User: What surface of the target does this nanobody cover? The target is a VapC family toxin from a type II toxin-antitoxin system in Rhodoluna.

Target sequence: MARLVIDTSVLISIARQQIDIEKVVSPSDDLLLPTVVIAEFLTGIELMKSAKSKIRQIQFLTHFKALAEVLEFTESEARAFAVLEASAVRAGTPMSEFDLVIAAHATVESALLLTSDKKSRFAELPGVIARVV

Starting nanobody: QVQLVESGGGLVQPGGRLRLSCAASGFGFNVILMQWYRQSPGTERELVAAINIMFDEIDYGDSVKGRFTISRDNAKTTVYLEMNSLKPEDTATYYCSAYYKFKDYWGRGTQVTVSS

Predicted starting complex, target first:
């Protein structure tokens, strides 16, 4: 039984049917969905022109959220974020603040961070274990 | 480091064609939106074409619809603007932009001049 935090690339890949989530996540695993990932996906939806296509993607997201635990940004995540941000600053290798929020969730949850972005730098952060799927 | 570099601009006669390229580097899989804008001196910046990368949805400004085509090459994260039936009114600096990780990124622009 594992706790799995996904980033936006994984959510997009599932929406595009490029990843079969059942082959990546076992039934006993906890799938964790940060609200910043939802925000990024919803931004993409809001930028769509076709109302029919928007509805289809909203339905996908609603269904996906029912299968996951939605993670909110609390003081625990803020403390983890500060540690990760400071580490990136000291290394001279800054990361996107939204990626750092996702990584903070992974550390707070002691979760494996799944990404489909082969160029991601999550594993460079202290205490973050990431897997490319 | 995220970077956008436009190329392919130049001088062309009315009725001619050009292909602009926007080479994107440092962007990950989840770029949301890539756009072409243009601006002539003394005018407001005008949307020319947009592609919602997340969902492969394309839109065009009214003045270029039917003449310009936006496309992309996922392997190189490159976006193209094919410009046909060019008019003197299309003379402008053309800018590529990308919306990625909740920030707008802009290239330096490439000049297109349509003149006899």
């Amino acid at each position: 039984m594992a706790r799995l935090v996904i980033d936006t690339s994984v959510l997009i890949s599932i929406a595009r049917q490029q990843i079969d989530i059942e082959k990546v996540v076992s039934p006993s695993d906890d799938l964790l969905l940060p609200t910043v990932v939802i925000a990024e996906f919803l931004t993409g939806i809001e930028l769509m022109k076709s109302a029919k296509s928007k509805i289809r993607q909203i339905q996908f997201l609603t269904h996906f959220k029912a299968l996951a635990e939605v993670l909110e940004f609390t003081e625990s995540e803020a403390r983890a974020f500060a540690v990760l941000e400071a580490s990136a600053v000291r290394a001279g290798t800054p990361m996107s603040e939204f990626d750092l929020v996702i990584a903070a969730h992974a550390t707070v949850e002691s979760a494996l961070l799944l990404t489909s972005d082969k160029k991601s730098r999550f594993a460079e952060l202290p205490g973050v274990i990431a897997r490319v799927v | 480091q995220v970077q956008l570099v436009e190329s392919g601009g130049g001088l062309v006669q009315p009725g001619g064609r050009l292909r602009l390229s926007c080479a994107a580097s440092g962007f990950g899989f989840n770029v949301i939106l890539m756009q072409w804008y243009r601006q002539s001196p003394g005018t407001e910046r005008e949307l020319v074409a947009a592609i919602n990368i997340m969902f492969d949805e394309i839109d065009y400004g009214d003045s270029v619809k039917g003449r310009f085509t936006i496309s992309r090459d996922n392997a190189k994260t490159t976006v193209y603007l094919e410009m046909n039936s060019l008019k003197p009114e299309d003379t402008a600096t053309y800018y590529c932009s990308a919306y990625y990780k909740f920030k707008d990124y802009w290239g330096r622009g490439t000049q297109v001049t349509v003149s006899s």

Expert: It covers a mostly helical patch. Target residues A39 to L47 form the middle, followed by a loop carrying M48, K49 and S50. Around them lie S9, I12 and R16, and an acidic stretch of E97, F98 and D99. Numbering is sequential along each chain and follows no antibody scheme. All structures and binding outcomes here are predicted, and none is measured.

User: Each candidate is compared with the best design so far, the parent. What happens with M to E at position 54 together with K to H at position 101?

Expert: Binder M54, in CDR2, rests on target I12, E40, F41 and G44, and its backbone hydrogen-bonds to R16. Binder K101, in CDR3, touches target S96 and forms a salt bridge with D99. Predicted binding is sharply reduced, with no reliable placement on the target. Glutamate may suit a greasy site beside E40 poorly, and histidine is usually uncharged, but either swap could be responsible.

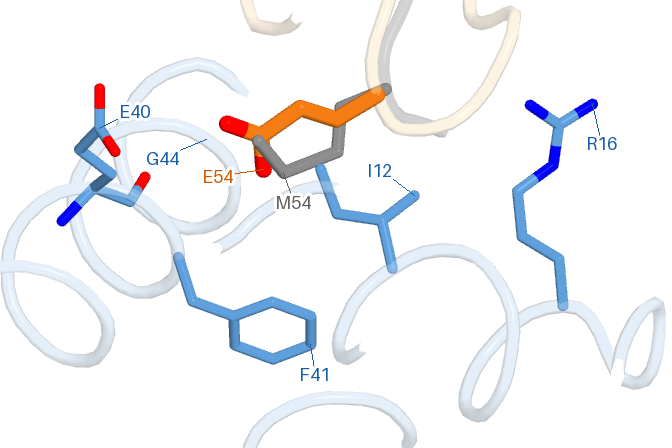
M to E at position 54 near target I12, R16, E40, F41 and G44, with the old side chain gray, the new one orange and target residues blue. Throughout, dashed lines are the polar contacts of just the one model drawn; a bond that most other predictions lack is treated as absent in the text.

User: What about I to V at position 32?

Expert: Binder I32, in CDR1, lies against target E40 and T43. This candidate underperforms in silico, and its binding position is uncertain. Losing a methyl group might loosen the packing in this parent, though no contacts confirm that.

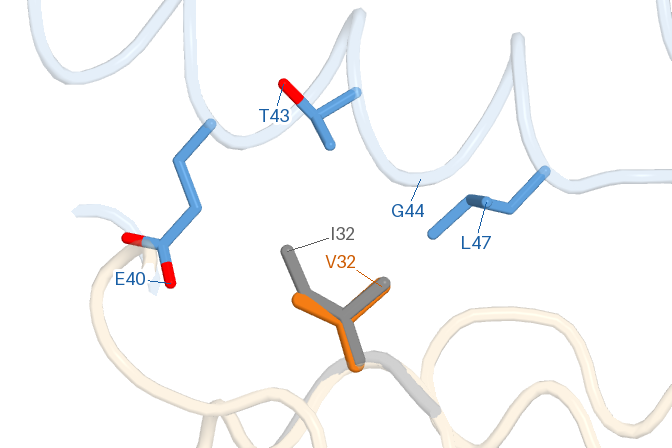
I to V at position 32, with target E40, T43, G44 and L47.

User: And N to L at position 30?

Expert: Binder N30, also in CDR1, hydrogen-bonds to target E40. The candidate underperforms badly in silico and yields no trustworthy complex. Leucine is similar in size but nonpolar, so this spot probably prefers a polar group.

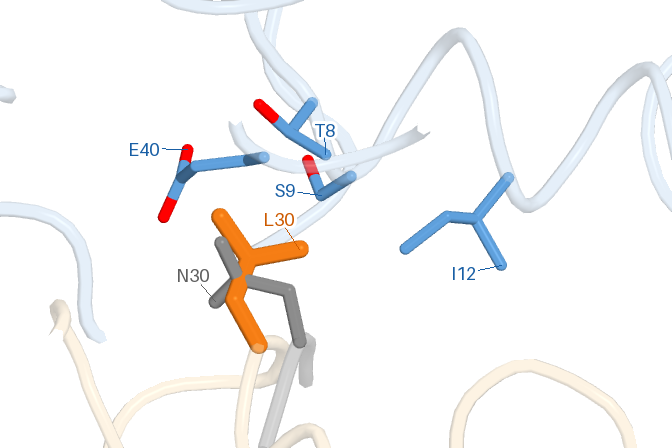
N to L at position 30, with target T8, S9, I12 and E40.

User: How does N to S at position 52 fare?

Expert: Binder N52, in CDR2, hydrogen-bonds to the backbone of target G44. Predicted binding is greatly reduced, and the nanobody has no settled position. Serine can form hydrogen bonds too, but may be too short for this one.

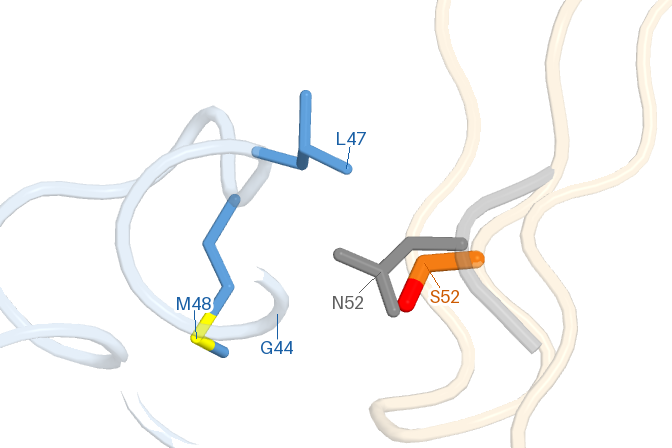
N to S at position 52, with target G44, L47 and M48.

User: What does F to Y at position 55 do?

Expert: Binder F55, in CDR2, nestles among target F41, G44, I45, M48 and Q57. The candidate falls far below the parent in silico, without a dependable pose. This largely hydrophobic pocket may lack room or a partner for the added hydroxyl.

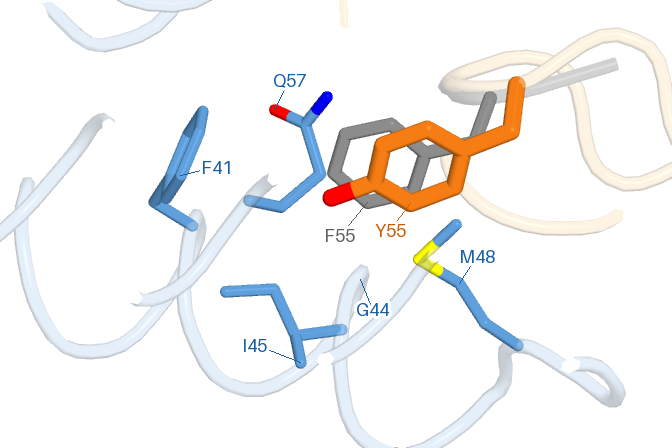
F to Y at position 55, with target F41, G44, I45, M48 and Q57.

User: And Y to L at position 99?

Expert: Binder Y99, in CDR3, leans on target T43. This candidate outperforms the parent in silico and takes its place. L99 only grazes target T43 and L47, so the contacts do not explain the gain. A smaller side chain may let neighboring residues settle better.

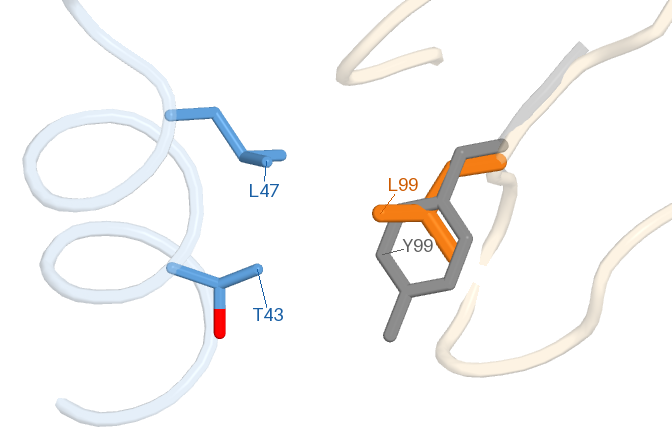
Y to L at position 99, with target T43 and L47.

User: What about F to L at position 29 with I to V at position 32?

Expert: In CDR1, binder F29 touches target S9, I12 and D117, while I32 still meets E40 and T43. Predicted binding is improved, and both swaps join L99 in the parent. L29 lies against target S9 and S116, V32 keeps the contacts of isoleucine, and binder K101 gains a backbone hydrogen bond to target E40. Smaller side chains may allow closer seating. Valine alone did worse earlier, but that parent had Y99, so neither swap can take the credit.

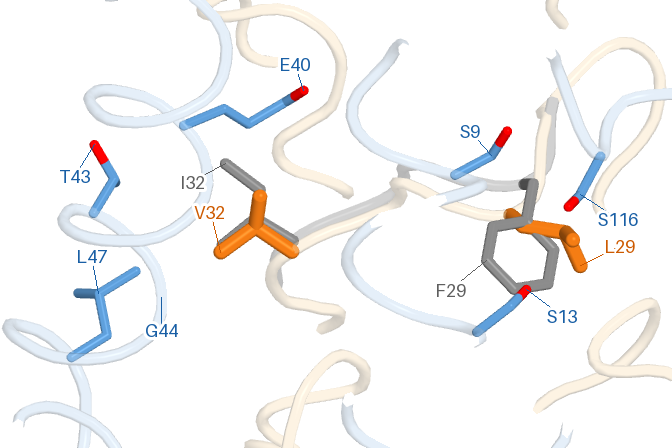
F to L at position 29 and I to V at position 32, with target S9, E40, T43 and S116.

User: What happens with F to V at position 55?

Expert: Binder F55 still occupies the pocket of target F41, G44, I45, M48 and Q57. The candidate underperforms by a wide margin in silico, with no convincing placement. Valine probably leaves the pocket underfilled. Taken with the tyrosine result, this suggests that both size and nonpolar character matter.

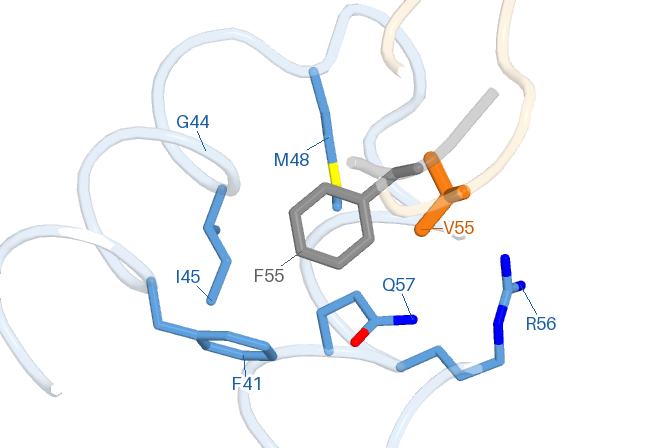
F to V at position 55, with target F41, G44, I45, M48 and Q57.

User: And K to Y at position 101?

Expert: Binder K101 now touches target F98, pairs with D99 and bonds to E40 through its backbone. Predicted binding is much reduced, and the pose is unresolved. Tyrosine, like histidine earlier, lacks a dependable positive charge, so losing the salt bridge is a plausible cause.

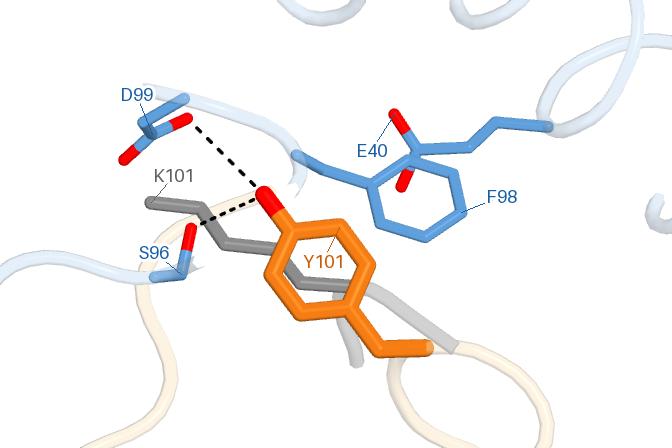
K to Y at position 101, with target E40, S96, F98 and D99.

User: How about L to I at position 29 with I to P at position 53?

Expert: Binder L29 contacts target S9 and S116, and I53, in CDR2, makes a backbone hydrogen bond to target R16. In silico the pair underperforms severely, giving no credible complex. Proline could distort CDR2, or the branching of isoleucine could crowd CDR1. The two effects cannot be separated.

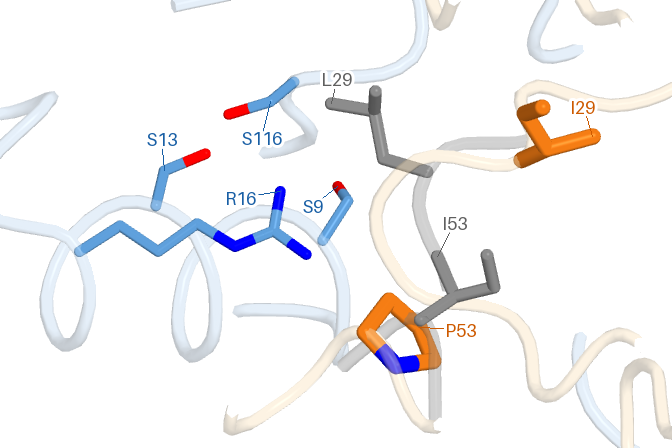
L to I at position 29 and I to P at position 53, laid onto the parent's pose, with target S9, S13, R16 and S116.

User: What does F to N at position 102 do?

Expert: Binder F102, in CDR3, sits against target A39, E40 and F98. Predicted binding is reduced. Of those, N102 keeps only F98, and binder N30 and V32 lose contact with target E40. Binder L29 and K101 pick up target D117 and S96, respectively. The ring likely helps seat the nanobody against the central helix.

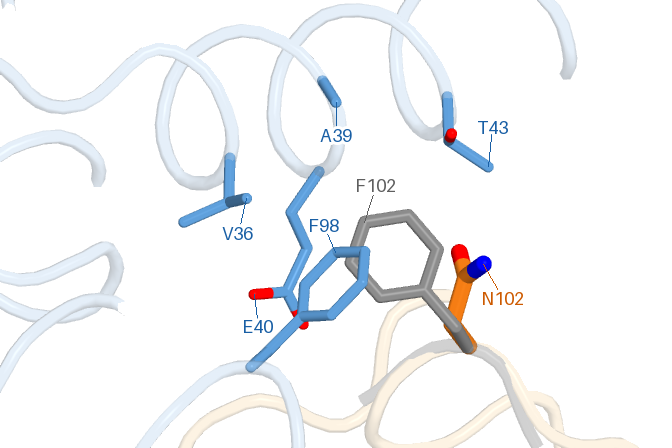
F to N at position 102, with target A39, E40 and F98.

User: And D to N at position 59 with Y to F at position 100?

Expert: Binder D59, in CDR2, forms a salt bridge with target K49, while Y100, in CDR3, just brushes E40. The candidate heavily underperforms in silico. N59 still touches K49 but without the charge pairing, and F100 makes no lasting contact. Binder N30 and K101 also lose their hydrogen bonds to target E40. The missing charge, the missing hydroxyl or both could be the cause.

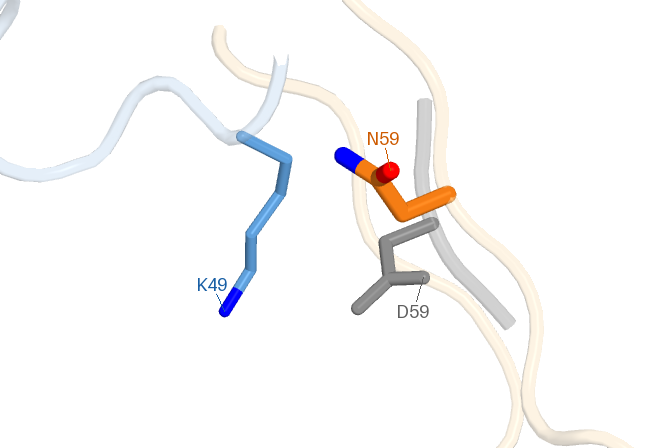
D to N at position 59, with target K49.

User: What about N to D at position 30?

Expert: In this parent, binder N30 touches target T8 and E40 and hydrogen-bonds to the latter. Predicted binding is improved, so D30 is carried forward. It keeps touching both residues, but loses the hydrogen bond and puts a negative charge beside E40, so the contacts do not account for the gain. Given the leucine result, a small polar side chain may matter more than that particular bond.

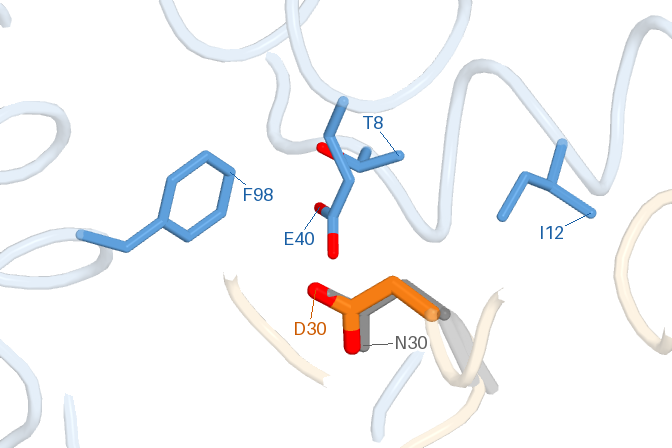
N to D at position 30, with target T8, I12, E40 and F98.

User: How does I to Y at position 53 fare?

Expert: Binder I53 holds target R16 through its backbone. Predicted binding is essentially unchanged, and the parent stays. Y53 keeps the bond, and binder framework residue K76 no longer sits near the like charge of R16. A backbone contact probably tolerates different side chains, provided the loop keeps its shape.

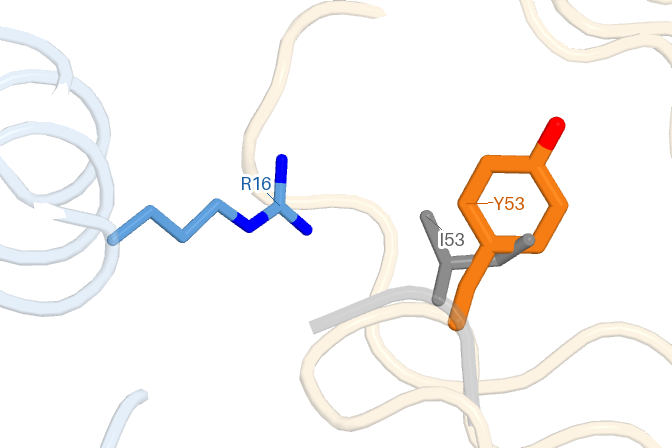
I to Y at position 53, with target R16.

User: And V to I at position 31?

Expert: Binder V31, in CDR1, has no consistent contact with the target. The candidate performs about like the parent in silico and is not kept. I31 makes no steady contact either, which likely explains the indifference.

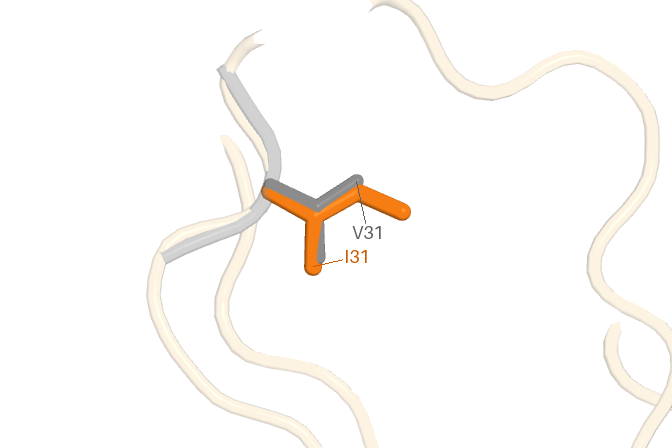
V to I at position 31, with no target residue close enough to draw.

User: Which design comes out best overall?

Expert: The one with L29, D30, V32 and L99. It far outperforms the starting nanobody in silico, and its interface is predicted with confidence.

Its sequence is: QVQLVESGGGLVQPGGRLRLSCAASGFGLDVVLMQWYRQSPGTERELVAAINIMFDEIDYGDSVKGRFTISRDNAKTTVYLEMNSLKPEDTATYYCSALYKFKDYWGRGTQVTVSS

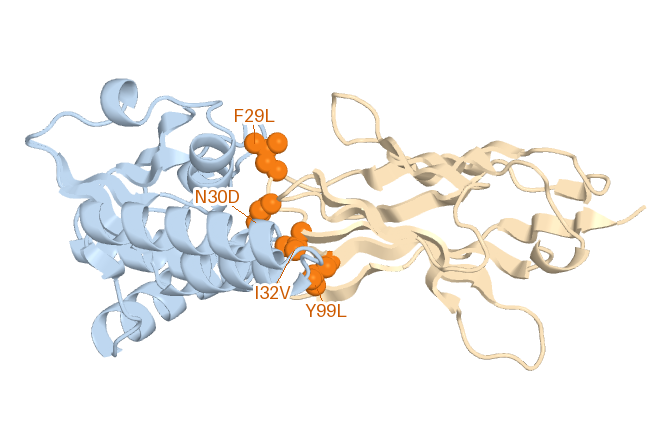
The final complex, with the target pale blue, the binder pale orange and the side chains that differ from the start as orange spheres.

User: So what does this target want from a binder?

Expert: The predictions favor phenylalanine at binder position 55 for the pocket around target F41, I45 and M48, and at 102 against A39, E40 and F98. They favor asparagine at 52 to reach the backbone of target G44, and lysine at 101 to pair with D99. Binder M54 on target I12 and F41, and D59 opposite K49, also look worth keeping, though each was changed only alongside another swap.

Smaller aliphatic residues are favored at binder position 99 and, as a pair, at 29 and 32. Position 30 appears to want a small polar side chain, with aspartate preferred despite nearby target E40. Positions 31 and 53 each tolerate the larger residue tried there alone.

The predictions argue against tyrosine or valine at 55, serine at 52, leucine at 30, tyrosine at 101 and asparagine at 102, and they leave proline at 53 suspect.